Variants of a minibinder against tetrachloro-p-hydroquinone reductive dehalogenase

The target is the GST C-terminal domain of this Sphingobium chlorophenolicum enzyme: YAEKYPELRSIYQAAHDRIVEHGNCAYDADTVAQAEVDLQKRLDELDAHLADKPFIAGSNYSIADIMWTVLLARIEMLNMTAWISERPNLLAYYQRMKARRSFETARVMPNWKGGI

The starting design is a 69-residue minibinder: MKISKKRFREIMEELVEILDADRNVEDDSEEARSAVDEIYIARLAKISEYIPLFEYLEWGEEFFEDYSN

The predicted pose of the binder on its target:
Amino acid sequence: YAEKYPELRSIYQAAHDRIVEHGNCAYDADTVAQAEVDLQKRLDELDAHLADKPFIAGSNYSIADIMWTVLLARIEMLNMTAWISERPNLLAYYQRMKARRSFETARVMPNWKGGI
Amino acid sequence: MKISKKRFREIMEELVEILDADRNVEDDSEEARSAVDEIYIARLAKISEYIPLFEYLEWGEEFFEDYSN
Repeated sequence: YAEKYPELRSIYQAAHDRIVEHGNCAYDADTVAQAEVDLQKRLDELDAHLADKPFIAGSNYSIADIMWTVLLARIEMLNMTAWISERPNLLAYYQRMKARRSFETARVMPNWKGGI
Repeated sequence: MKISKKRFREIMEELVEILDADRNVEDDSEEARSAVDEIYIARLAKISEYIPLFEYLEWGEEFFEDYSN
């Protein structure tokens, strides 16, 4: 029928369900939808910021990169990887951060496979 | 089970203070710096499990705005 069932399940439905499930409280669908819009807006801003900087705070790795790398890993583990891969500077940044030895040995994403 | 905003800020202030102290005293080998970074990545990843995704972003950005100034 006219329902876009397969596309709905691959990205939006999984992300929406996990955000609501984690809160496990009285978050309504409109509040969750607005939070998703705000998060994507922040990712757009970060992508533009990283066009000419190797790290969040500029030329040096800092606690800000640790915070953002953990956030991006959570996004990937929620099966929201399109939110990163749609943004080329952010994707390249995230791949550089995941390639650092300290990230690998911290076991942020144990047994995660098929990642970006 | 959730961490409050106040508790999140206390933890972040502790992490920044410890990171600054470790980097200022210790120095010199990249293996040592990588080991320090690993500890704090693991600690922040752990506490992030107790914060909803959107609050983690909001509270983190607010913290770094204050910290940068």

The site is mostly helical. The target offers nonpolar side chains such as L39, I63, I66, M67, W68, V70, L71 and A106, along with polar ones such as R42, R74, S102 and T105. Its loops contribute N60, Y61, R100 and V108.

All structures and binding outcomes here are computed predictions, not measurements. Each mutant is made from the best design so far, called the incumbent, and compared with it. Edits are always to the binder.

What happens with E to H at position 49, which has no steady target contact, plus I to N at loop position 51, which makes a backbone hydrogen bond to target R74? The result is a large predicted loss against the starting design, and the mutant cannot be placed reliably on the target. Asparagine may alter the shape of the loop, but the two edits cannot be judged separately.

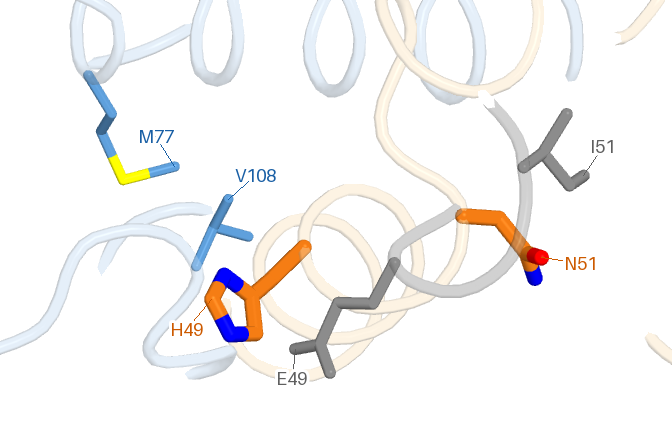
I to N at position 51 and E to H at position 49 are overlaid on the incumbent's pose, with old side chains gray, new ones orange, and target M77 and V108 blue. Here and below, any dashes link polar atoms that lie close in one sampled model; the text counts only contacts that most of the models share.

How does the binder respond to L to R at position 53, where the helix 3 leucine rests against target L71 and R74? This mutant underperforms in silico. Its binding geometry is uncertain, but arginine would plausibly spoil a nonpolar contact while bringing a positive charge close to target R74.

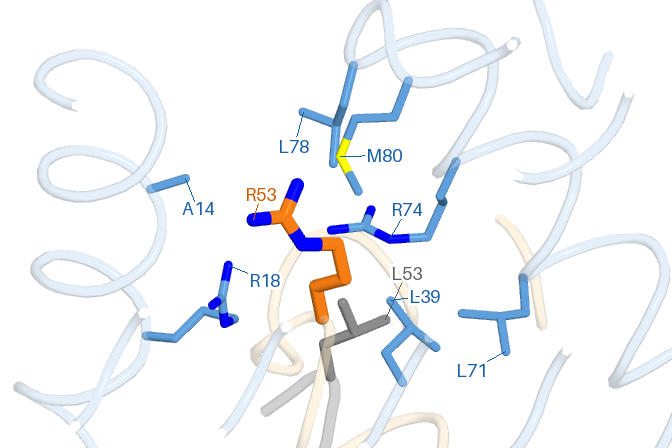
L to R at position 53 is shown with target residues including L39, L71, R74 and L78.

S48 makes a backbone hydrogen bond to target R74, and F54 lies against target A35, E36 and L39. What follows from S to P at position 48 with F to G at position 54? The pair is disfavored by the calculation, and no dependable pose emerges. Proline could distort helix 2, while glycine removes an aromatic ring and could loosen helix 3. Either or both may be responsible.

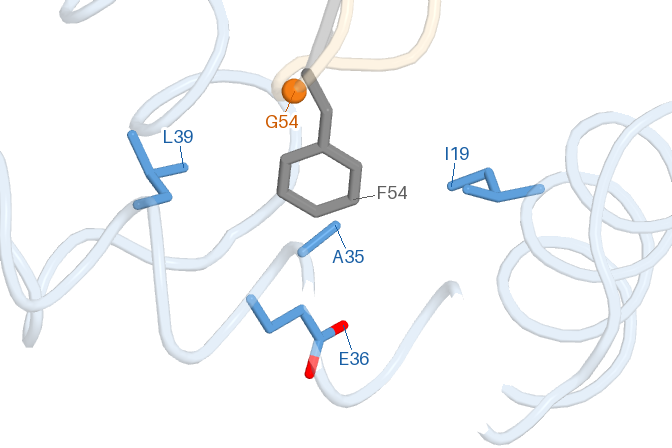
F to G at position 54 is shown with target I19, A35, E36 and L39.

In helix 2, D37 touches target Y61 and forms a salt bridge with target R100, while E49 has no steady partner. What is the effect of D to F at position 37 with E to Q at position 49? The predicted gain is large, and this mutant becomes the incumbent. F37 lies against target Y61, and Q49 still makes no steady contact. Binder E30 takes over the salt bridge to target R100 and hydrogen-bonds to the backbone of target R101, while binder F54 loses touch with target E36. An aromatic ring may suit the tyrosine better than a carboxylate does, although this comparison cannot credit either edit alone.

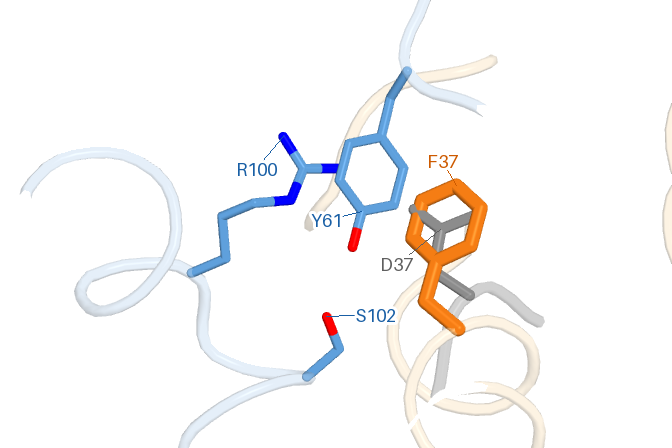
D to F at position 37 is shown with target Y61, R100 and S102.

What about E to L at position 38, where the helix 2 glutamate contacts target S102, T105 and A106 and hydrogen-bonds to that threonine? The mutant is a much poorer predicted binder, with no trustworthy placement. A leucine side chain cannot form hydrogen bonds, which suggests that this hydroxyl-bearing patch prefers a polar partner.

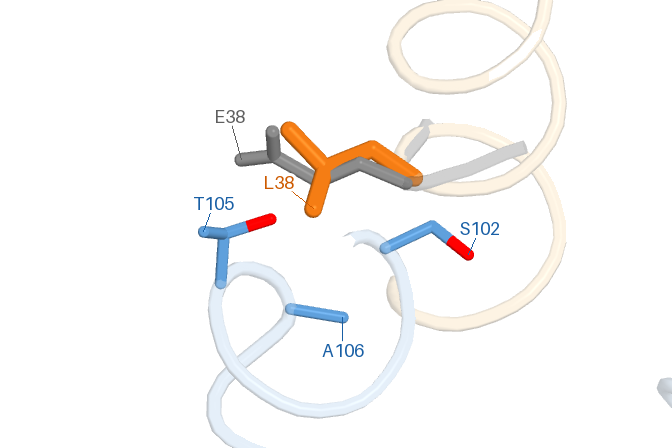
E to L at position 38 is overlaid on the incumbent's pose beside target S102, T105 and A106.

G60, in helix 3, only grazes target M67. How does G to W at position 60 fare? It underperforms by a wide margin in silico. The tryptophan reaches target A64 and M67, and the binder shifts. Binder M12 gains contact with target I63 and binder L44 with target V70, while binder E30 stops packing against target R101. The bulky ring may force a less suitable seating of the helices, so added contacts need not mean a better fit.

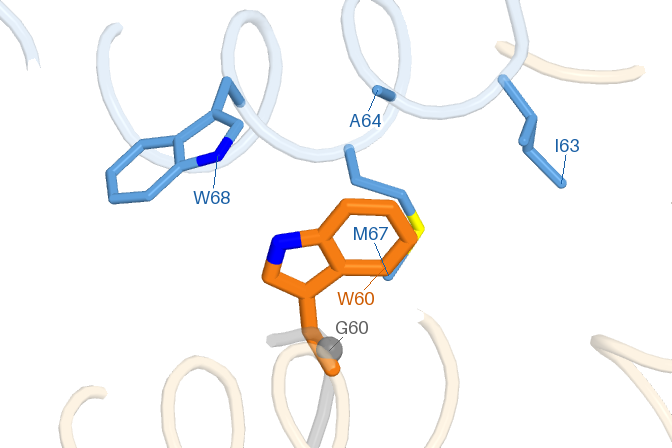
G to W at position 60 is shown with target I63, A64, M67 and W68.

What comes of L to K at position 44, where the helix 2 leucine nestles against target I66 and M67? The predicted effect is strongly negative, and the arrangement of the complex is left uncertain. A likely cause is the cost of burying a charged amine among nonpolar side chains that cannot replace the water around it.

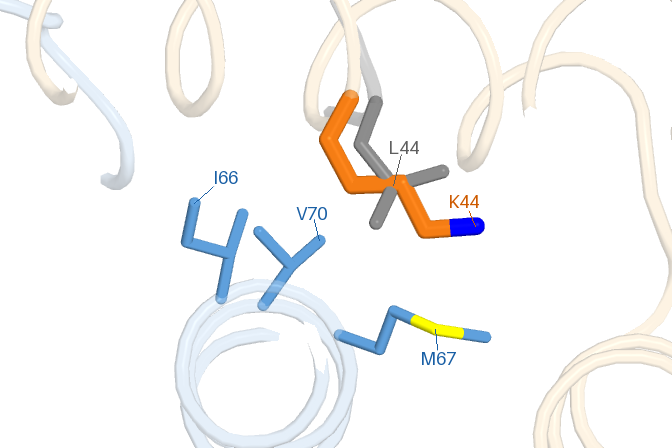
L to K at position 44 is shown with target I66, M67 and V70.

Binder A42 touches target A106, while binder E61 forms a salt bridge with target R42 and leans on target W68. How does the design fare with A to M at position 42 and E to D at position 61? The calculation strongly disfavors it. In a shifted pose, M42 still touches target A106, and D61 keeps the salt bridge but loses the tryptophan contact. Binder E30 also stops packing against target R101 and S102. Methionine may be too bulky on helix 2, or aspartate too short on helix 3, but their shares are unknown.

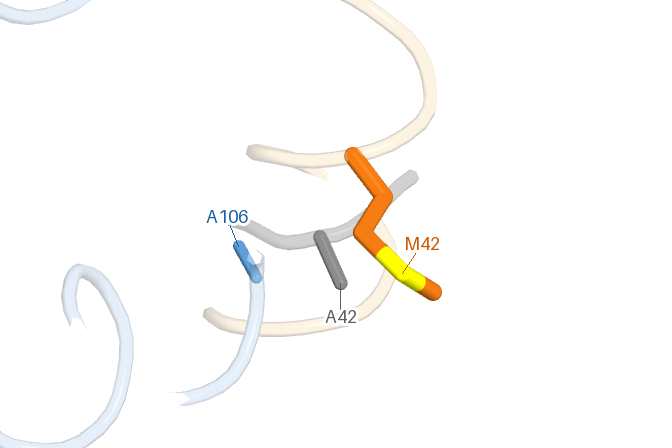
A to M at position 42 is shown with target A106.

What does F to T at position 37 do, given that the ring rests on target Y61? It brings a large predicted loss. Threonine touches target Y61 and S102, and binder M12 reaches target I63, but binder E30 loses its packing and backbone hydrogen bond with target S102. A small polar side chain probably cannot replace the ring's broad nonpolar face, and its branching may also suit a helix less well.

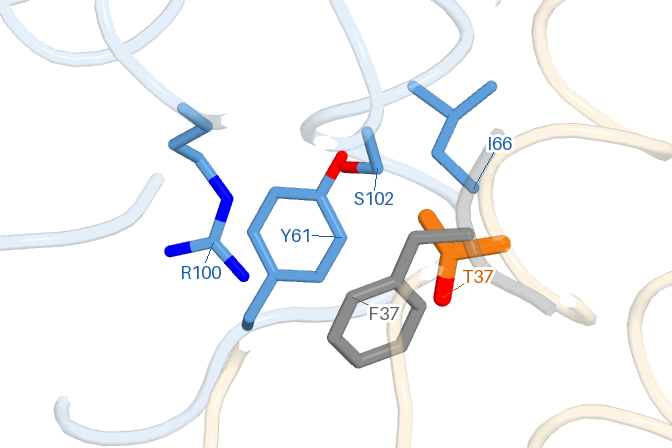
F to T at position 37 is shown with target Y61, I66, R100 and S102.

Binder Y40, in helix 2, sits against target I66. What is the result of Y to L at position 40? The mutant outperforms the incumbent in silico and takes its place. Leucine keeps the contact with target I66, binder M12 gains one with target I63, and binder E30 no longer packs against target R101. A compact aliphatic side chain may fit these isoleucines more easily than a ring bearing a hydroxyl.

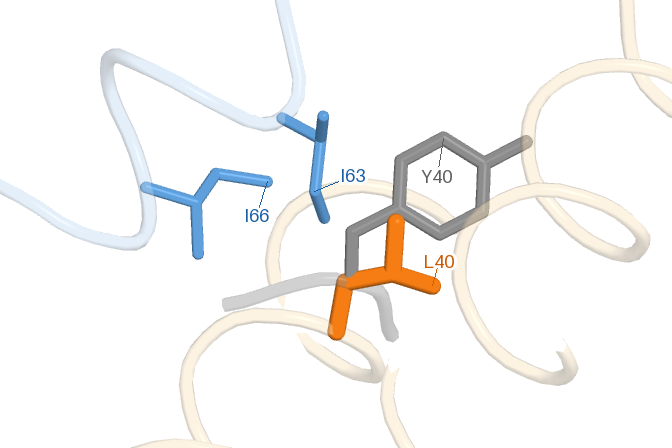
Y to L at position 40 is shown with target I63 and I66.

Binder loop residue D28 just brushes target Y61, whereas E30 in helix 2 has a salt bridge to target R100 and hydrogen bonds to target R101 and S102. What happens with D to V at position 28 and E to D at position 30? The predicted effect is negative. Neither new residue holds a steady contact, and the pose moves. Binder L19 meets target S62, binder R23 hydrogen-bonds to the backbone of target Y61, and binder F64 trades target A57 for target I63. Aspartate may be too short to sustain the polar network, though the valine could also contribute.

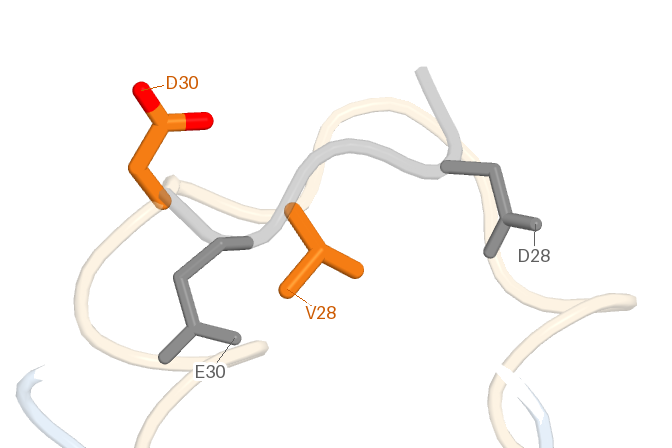
E to D at position 30 and D to V at position 28 are shown with the incumbent overlaid on the mutant's pose and no target residue near enough to draw.

How does F to L at position 64 turn out, when the incumbent's helix 3 phenylalanine contacts target I56, A57 and A64? This mutant is a better predicted binder and becomes the incumbent. Leucine settles against target I63, A64 and M67, the patch that phenylalanine occupies in the starting design. The smaller side chain may fit there more comfortably alongside the other retained edits.

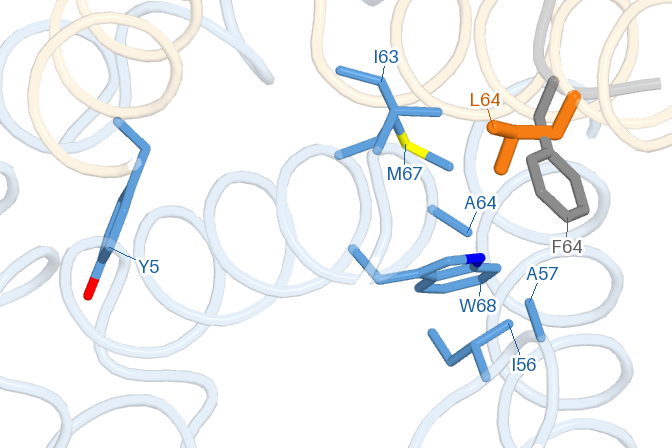
F to L at position 64 is shown with target residues including I56, A57, I63, A64 and M67.

Binder D28 now lightly touches target N60 and R100, and I51 retains its backbone hydrogen bond to target R74. What follows from two loop edits, D to T at position 28 and I to E at position 51? The mutant is strongly disfavored by the calculation and has no reliable pose. Both this mutant and the one with asparagine at position 51 suggest that the loop prefers a nonpolar residue there, but neither tests that edit alone.

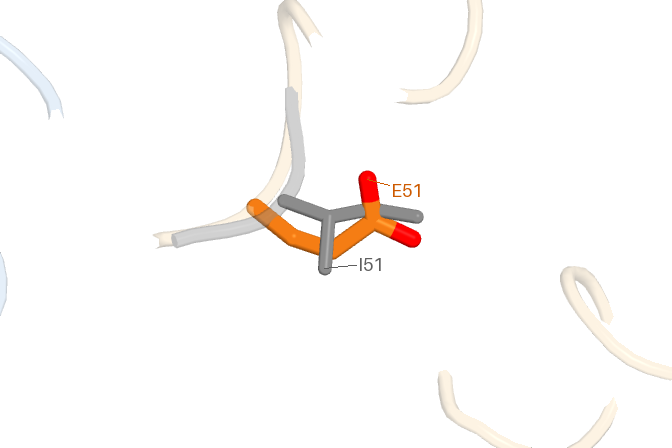
I to E at position 51 is overlaid on the incumbent's pose, with no target residue near enough to draw.

What is the effect of F to S at position 37, which replaces the ring lying against target Y61? The predicted loss is large. Serine only skims target Y61 and S102, and binder E30 loses its salt bridge to target R100 and its bond to the backbone of target S102. New helix 1 contacts with target S62, I63 and M67 do not compensate. Together with the threonine result, this suggests that the ring both covers the tyrosine and helps position binder E30.

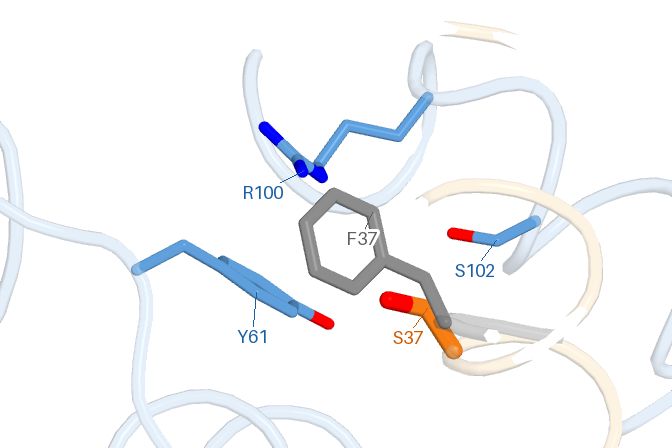
F to S at position 37 is shown with target Y61, R100 and S102.

Binder E30 pairs with target R100 and hydrogen-bonds to target R101 and S102. How does E to Q at position 30 fare? It underperforms in silico. Glutamine makes no lasting target contact, although binder L15 gains one with target I63. Since glutamine has about the same reach as glutamate, the negative charge is probably what secures this network.

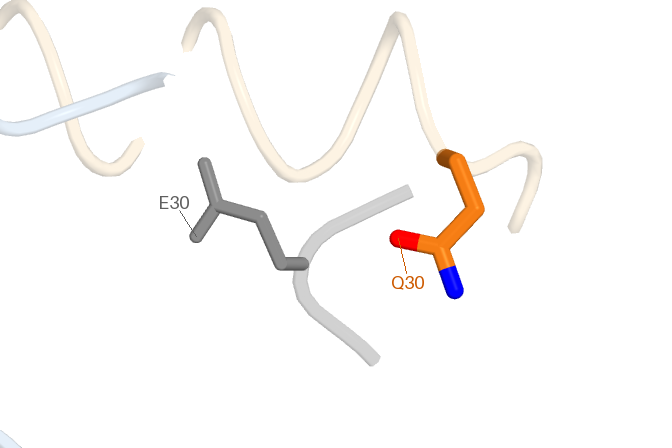
E to Q at position 30 is shown with the incumbent overlaid on the mutant's pose and no target residue near enough to draw.

What comes of S to E at position 34, where the helix 2 serine makes only glancing contact with target R101 and S102? The mutant is a poorer predicted binder. E34 forms a salt bridge with target R100 and hydrogen bonds with target S102, while binder E30 loses its own bridge to that arginine and its bond to that serine's backbone. The two glutamates seem to compete for the same partners, so the new interactions displace existing ones.

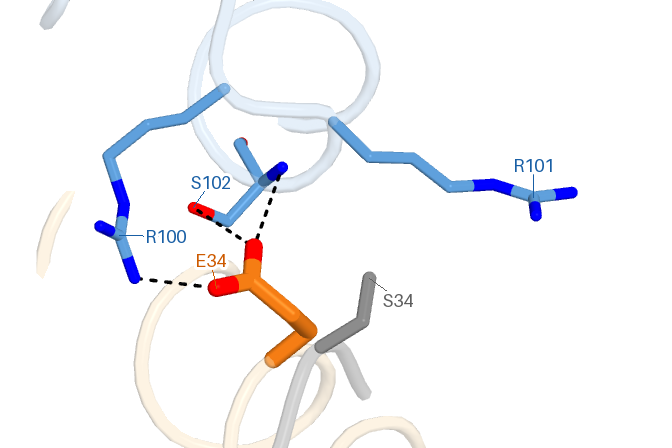
S to E at position 34 is shown with target R100, R101 and S102.

The best design carries D to F at position 37, Y to L at position 40, E to Q at position 49 and F to L at position 64. It far outperforms the starting design in silico and has a confidently predicted interface.

Its sequence is: MKISKKRFREIMEELVEILDADRNVEDDSEEARSAVFEILIARLAKISQYIPLFEYLEWGEEFLEDYSN

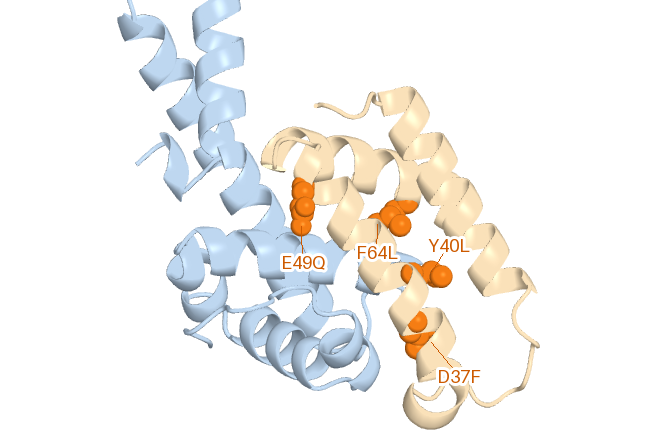
The whole final complex is shown with the target pale blue, the binder pale orange and the side chains that differ from the start as orange spheres.

Against this target, the predictions favor a nonpolar core of moderately sized side chains. Binder leucines at positions 40, 44 and 64 cover target I63, A64, I66, M67 and V70, and leucine at position 53 meets target L71. Binder M12, V16, I41, A45, Y56 and L57 extend the modelled interface, though they are untested. At position 37, the calculation prefers phenylalanine against target Y61 to small polar residues.

Around that core, the predictions favor glutamate at position 30 for target R100 and S102, and at position 38 for target T105. Keeping binder A42, S48, I51, F54 and E61 is also favored, on the weaker evidence of paired edits. The calculation argues against positive charge at positions 44 and 53, a bulky ring at position 60, and a competing glutamate at position 34.